The target is the Sigma D regulator from the Alteromonas/Salinimonas group.

Target sequence: MLNKLEQLQDKWGGHSATIDHWLQARQQLLIQYCELIGLRQTAPCLPEQHQVTQFCNLLMDYLSAGHFEVYDILVSDDNRGTALKHDVYPQLARITDEALSFNDAFATELQVADSSRFDQQLAALGETLEDRFALEDRLINHMLEQHGAQSIQQAQQAKTD

Starting minibinder: SGEELAVLAELYEIMKEGEGMEVISPELKALAKEVDAKFAIFDEETRTYAKLVLRLAQRGTKTDPKKLRNYFDELLAKVQ

This is the structural model for those sequences.
Amino acid sequence: MLNKLEQLQDKWGGHSATIDHWLQARQQLLIQYCELIGLRQTAPCLPEQHQVTQFCNLLMDYLSAGHFEVYDILVSDDNRGTALKHDVYPQLARITDEALSFNDAFATELQVADSSRFDQQLAALGETLEDRFALEDRLINHMLEQHGAQSIQQAQQAKTD
Amino acid sequence: SGEELAVLAELYEIMKEGEGMEVISPELKALAKEVDAKFAIFDEETRTYAKLVLRLAQRGTKTDPKKLRNYFDELLAKVQ
Repeated sequence: MLNKLEQLQDKWGGHSATIDHWLQARQQLLIQYCELIGLRQTAPCLPEQHQVTQFCNLLMDYLSAGHFEVYDILVSDDNRGTALKHDVYPQLARITDEALSFNDAFATELQVADSSRFDQQLAALGETLEDRFALEDRLINHMLEQHGAQSIQQAQQAKTD
Repeated sequence: SGEELAVLAELYEIMKEGEGMEVISPELKALAKEVDAKFAIFDEETRTYAKLVLRLAQRGTKTDPKKLRNYFDELLAKVQ
């Protein structure tokens, strides 16, 4: 995960600050998720509300940046890009609904009676985020392959001169 | 007492700024109402992102109203 993320950031060449900021937000989201999980392992009581609220806010910001600012940059406007959208975007929307449910349950009020449900849903959210990142990585890889094919094509055209 | 009233007014403004719903800008309030009113025109997938816009608008103080308006306009553009 981290090693692949470093490779993707290196390949962008600094051309899209939007994508770089989005990938940094992914890293921060993972860090905060791990902090919440670690707090549950070392402190059997619920985390503080502000920590859960901050995580949920970052989650909502990450999801919105992906859908509204990033995904269309990654996917080409051709038959391959259209097929990828058709396969991936409905799954991303379903995962977004699951994240919204977590936000709605816990972002403003986390009650002591909810300790077991919170732990269960926090763990399930981790699996959901893993699935989301895999889907998003398919979009990233599509863009990287498109750029690679374009570079080879340009090099071949230059040889005919 | 006048001084006591002034202290209470100041505390009210601080509490108002500290509560997300009470510090939501007029632009965000208008956007949230519009999202709710137009929710039914969207298909299921687009409704997910309309809900996301609504939750961001209701969150308040950390949200750029123009950015969220642009997001919602993008959703509307997908509907004829």

All structures and outcomes below are a model's predictions, and none has been measured.

Trial 1 swaps E to K at position 45 and Y to E at position 71. If both are applied, predicted binding goes down relative to the starting design, our first baseline. The binder's E45 rests on the target's A93, while its Y71 packs against the target's F68 and E69 and hydrogen-bonds to E69. Neither replacement keeps a steady contact, and the binder shifts. Trading a ring for an acid near the acidic E69 is a plausible cause.

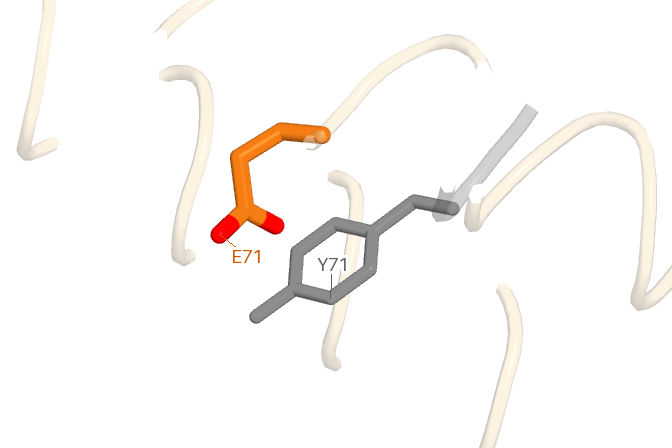
Y to E at position 71, with the old binder overlaid on the new pose and no target residue near enough to draw; close-ups show old side chains gray, new ones orange and target residues blue. Only one of the repeated predictions is pictured each time, with dashes for its possible hydrogen bonds; the text goes by what most predictions agree on, which may be fewer bonds.

Trial 2 swaps Y to R at position 49 and L to D at position 75. Once these are introduced, the binder is predicted to be much weaker. Its Y49 lies against the target's H67, A93 and T96. R49 instead reaches the target's H67 and F68 and forms a salt bridge with D72, while the binder's D75 gives up the leucine's contact with F68. Two charges near a greasy ring may cost more than the salt bridge repays.

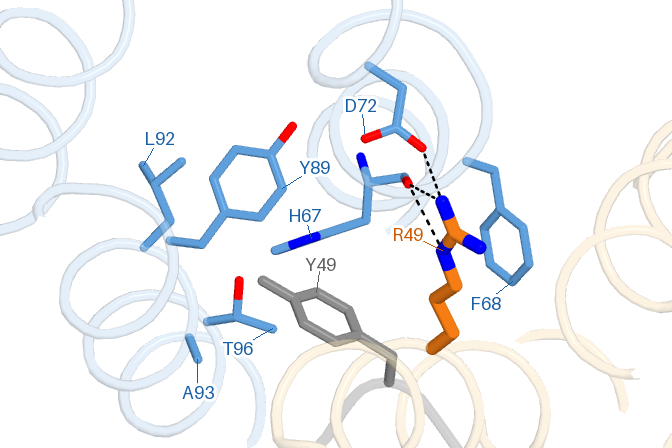
Y to R at position 49, with target residues including H67, F68 and D72.

Trial 3 swaps Y to M at position 49 and L to Q at position 75. This variant is modelled as a better binder than the baseline and replaces it. M49 loses the tyrosine's hydrogen bond to the target's A93 backbone but packs against H67, F68 and A93. Flexible, nonpolar methionine probably suits this patch, and in the shifted pose the binder's L52 also reaches F68. Q75 makes no steady contact, so losing the leucine there cannot by itself explain trial 2.

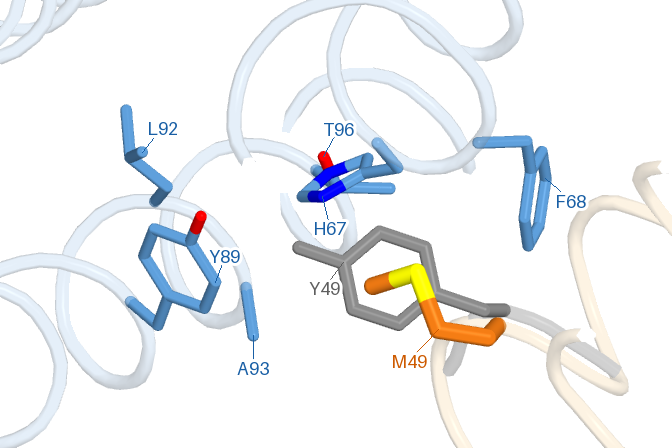
Y to M at position 49, with target residues including H67, F68 and A93.

Trial 4 swaps E to R at position 10 and R to K at position 55. The variant loses a great deal of predicted affinity. Position 10 has no steady target contact either way, and K55 keeps the arginine's packing on the target's L100 and its salt bridge with D104. These contacts do not explain the loss, although the binder moves and its L52 and L56 leave the target's F68 and M60, respectively.

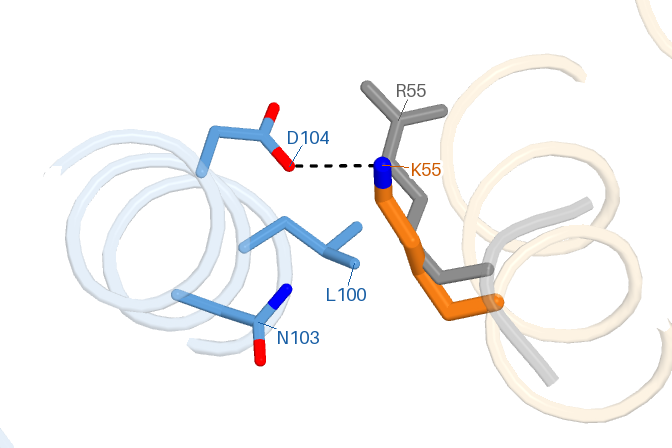
R to K at position 55, with the target's L100, N103 and D104.

Trial 5 concerns M to Y at position 49 and L to Y at position 52: predicted binding worsens sharply. The model cannot place the binder reliably, so there are no new contacts to read. In the baseline, the binder's L52 sits among the target's M60, L63, S64 and F68, where a ring may be too bulky. The starting design accommodates Y49, which points suspicion at position 52.

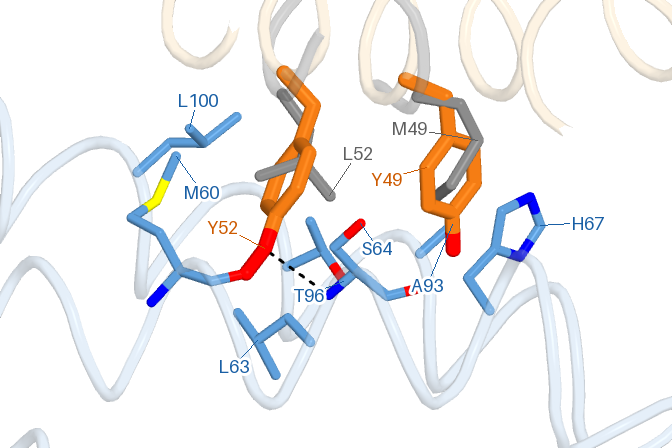
M to Y at position 49 and L to Y at position 52, with target residues including M60, L63 and H67.

Trial 6, with T to P at position 61 and K to L at position 67, is predicted to be strongly affinity-lowering. The binder's T61, in a loop, hydrogen-bonds to the target's D61, and its K67 touches the target's E69. Both contacts vanish. Proline lacks threonine's hydroxyl and restricts the backbone, while leucine offers an acid no complementary charge, so either could contribute.

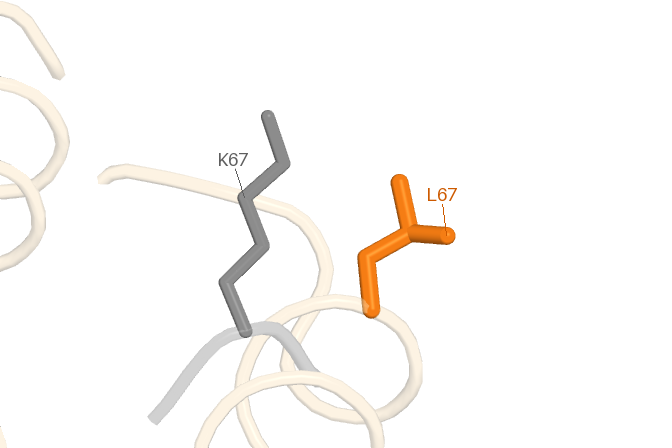
K to L at position 67, with the old binder overlaid on the new pose and no target residue close enough to show.

Trial 7 swaps L to F at position 52 and Y to I at position 71. If these are applied, predicted binding falls steeply. Again no trustworthy pose emerges. Phenylalanine is nonpolar like leucine, so any trouble at position 52 is likely one of shape. Removing the binder's Y71 ring from the target's F68 may also matter.

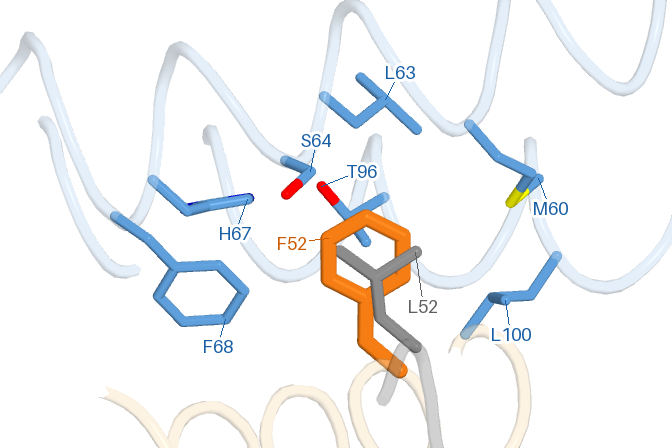
L to F at position 52, with target residues including M60, L63 and F68.

Trial 8 swaps E to K at position 4 and K to Y at position 67. With these introduced, the binder is predicted to be neither tighter nor weaker, and the baseline stays. Position 4 remains off the interface. The binder's Y67 keeps contact with the target's E69 and adds F68, suggesting that a positive charge is not essential here.

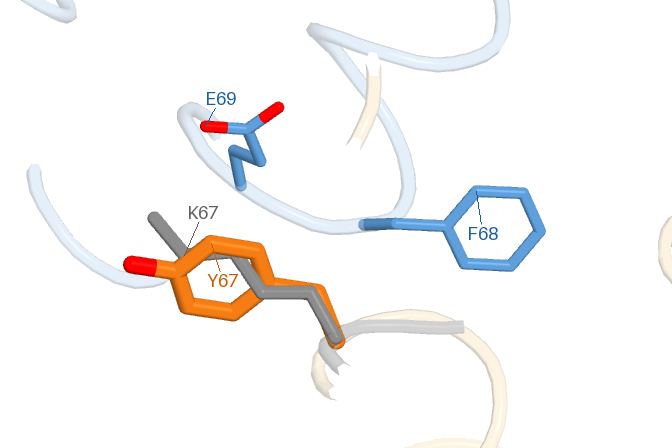
K to Y at position 67, with the target's F68 and E69.

Trial 9 swaps E to R at position 10 and K to L at position 62. The variant is modelled as a far worse binder than the baseline. The binder's K62 only grazes the target's D61, and neither new residue holds a contact. The pose shifts, costing hydrogen bonds to the target's N57 and S64. R10 also appears in trial 4, so an indirect effect is possible, but it is never tested alone.

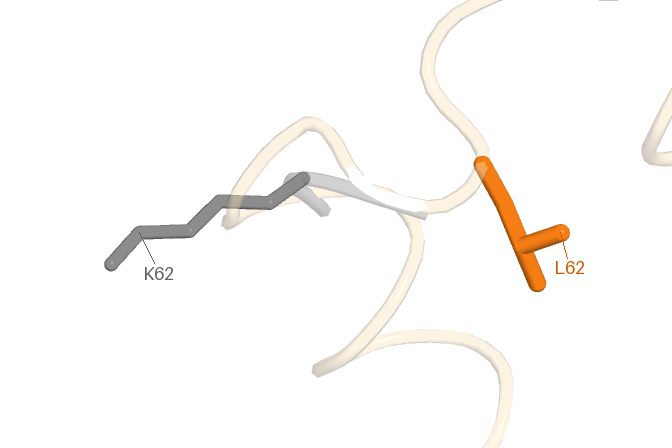
K to L at position 62, with the old binder overlaid on the new pose and no target residue in drawing range.

Trial 10 swaps L to R at position 31 and E to I at position 74. The variant gains predicted affinity and becomes the baseline. Position 31 makes no steady target contact before or after. The binder's E74 has none either, but I74 packs against the target's F68, and covering that ring with a nonpolar side chain is a likely benefit. As the pose shifts, the binder's E44 gains a salt bridge with the target's R94, and its K51 loses one with D97.

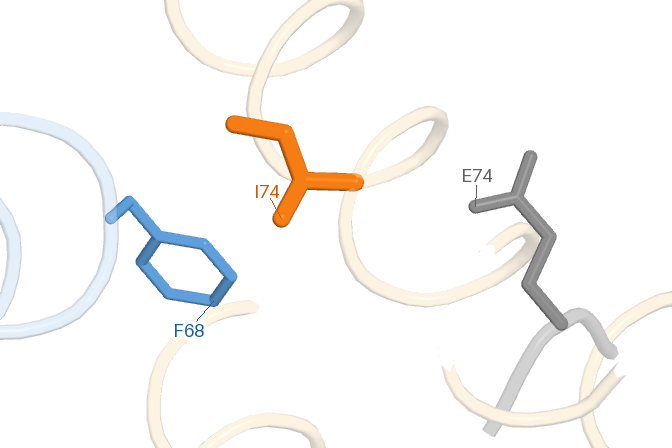
E to I at position 74, with the target's F68 and the old binder overlaid on the new pose.

Trial 11 concerns E to W at position 45 and N to R at position 70: predicted binding holds, and the baseline stays. The binder's W45 extends the glutamate's contact with the target's Y89 to H67 and A93, and its R70 adds a salt bridge with the target's E69. However, the binder's E44 loses its bridge to R94, so gains and losses may cancel.

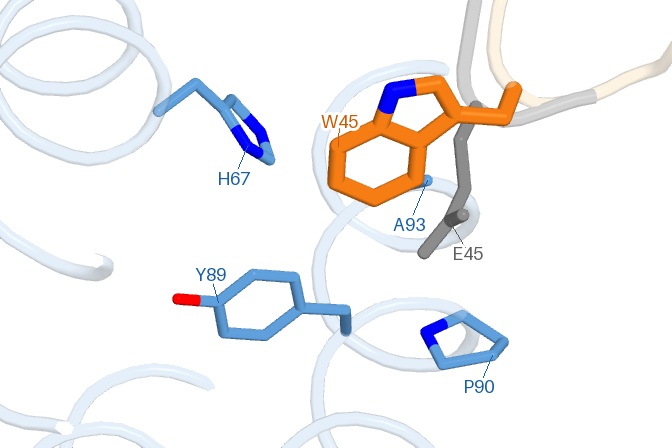
E to W at position 45, with the target's H67, Y89, P90 and A93.

Trial 12, with V to T at position 23 and T to V at position 48, is predicted to be affinity-preserving, and neither swap is kept. Position 23 lies in a loop with no steady target contact. The binder's V48 packs on the target's A93 and T96 as the similarly shaped threonine does, and touches D97 without hydrogen-bonding to it. Shape seems to matter more here than that bond.

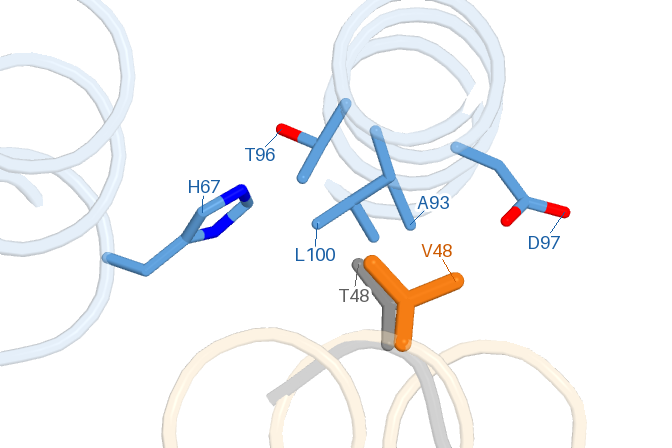
T to V at position 48, with target residues including A93, T96 and D97.

Trial 13 swaps E to N at position 44 and R to A at position 59. If both are applied, predicted binding goes down. The binder's N44 loses the salt bridge with the target's R94. Its A59 is too short and nonpolar to replace the arginine's hydrogen bonds to the target's N57 and salt bridge with D61. New packing on the target's M60 and P90 apparently does not compensate.

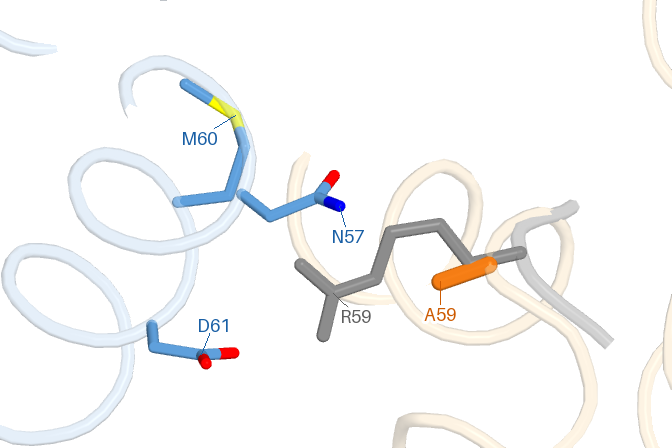
R to A at position 59, with the target's N57, M60 and D61.

Trial 14 swaps L to Y at position 52 and R to V at position 59. Once these are introduced, the binder is predicted to be far weaker. Its position on the target is uncertain, as in each trial with a ring at 52. The baseline's L52 now nestles among the target's L63, H67, F68 and T96, probably with little room to spare. Valine also removes the arginine's polar groups.

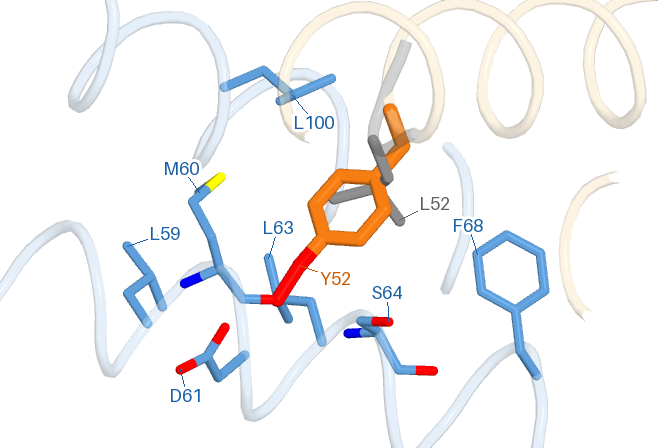
L to Y at position 52, with target residues including M60, L63 and F68.

Trial 15 swaps E to Q at position 44 and L to I at position 52. The variant is modelled as about as good a binder as the baseline, which stays. The binder's I52 keeps the target's H67, F68 and T96 and trades L63 for S64, consistent with a site suited to leucine-sized chains. Its Q44 only brushes the target's R94, so that salt bridge looks dispensable and position 59 becomes the likelier cause in trial 13.

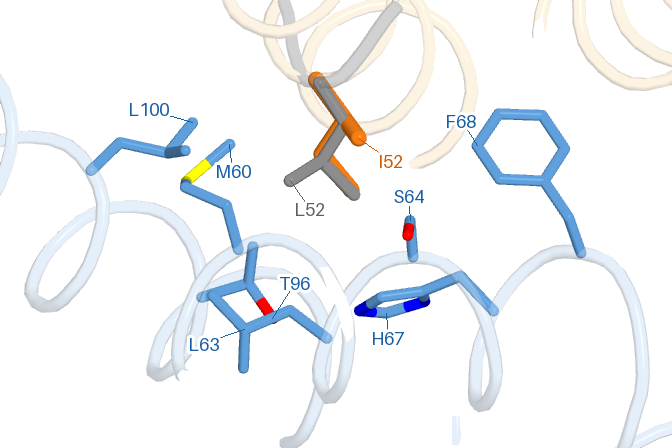
L to I at position 52, with target residues including S64, H67, F68 and T96.

The best design comes from trial 10 and is predicted to bind far better than the start, with a confidently modelled interface. It carries L to R at position 31, Y to M at position 49, E to I at position 74 and L to Q at position 75.

Final sequence: SGEELAVLAELYEIMKEGEGMEVISPELKARAKEVDAKFAIFDEETRTMAKLVLRLAQRGTKTDPKKLRNYFDIQLAKVQ

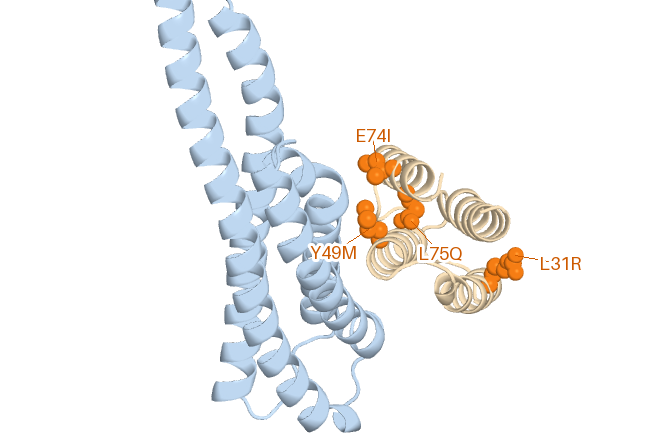
The final complex, with the target pale blue, the binder pale orange and side chains that differ from the start as orange spheres.

The predictions favor surrounding the target's F68 with largely nonpolar side chains: the binder's M49, L52, V53, Y71 and I74. Position 52 suits leucine or isoleucine, and position 48 takes a small branched residue, threonine or valine, against the target's A93 and T96. Around this core, the favored design pairs its R59 with the target's N57 and D61, and its R55 with L100 and D104. Binder positions 44 and 45 appear more forgiving.

The predictions argue against rings at binder position 52, short nonpolar residues at 59, and new charges at 49, 71 or 75 near the target's F68. They also suggest caution with R at position 10, K at position 55 and changes to the binder's loop at 61 and 62. Because every trial pairs two swaps, each of these single-position preferences remains an inference.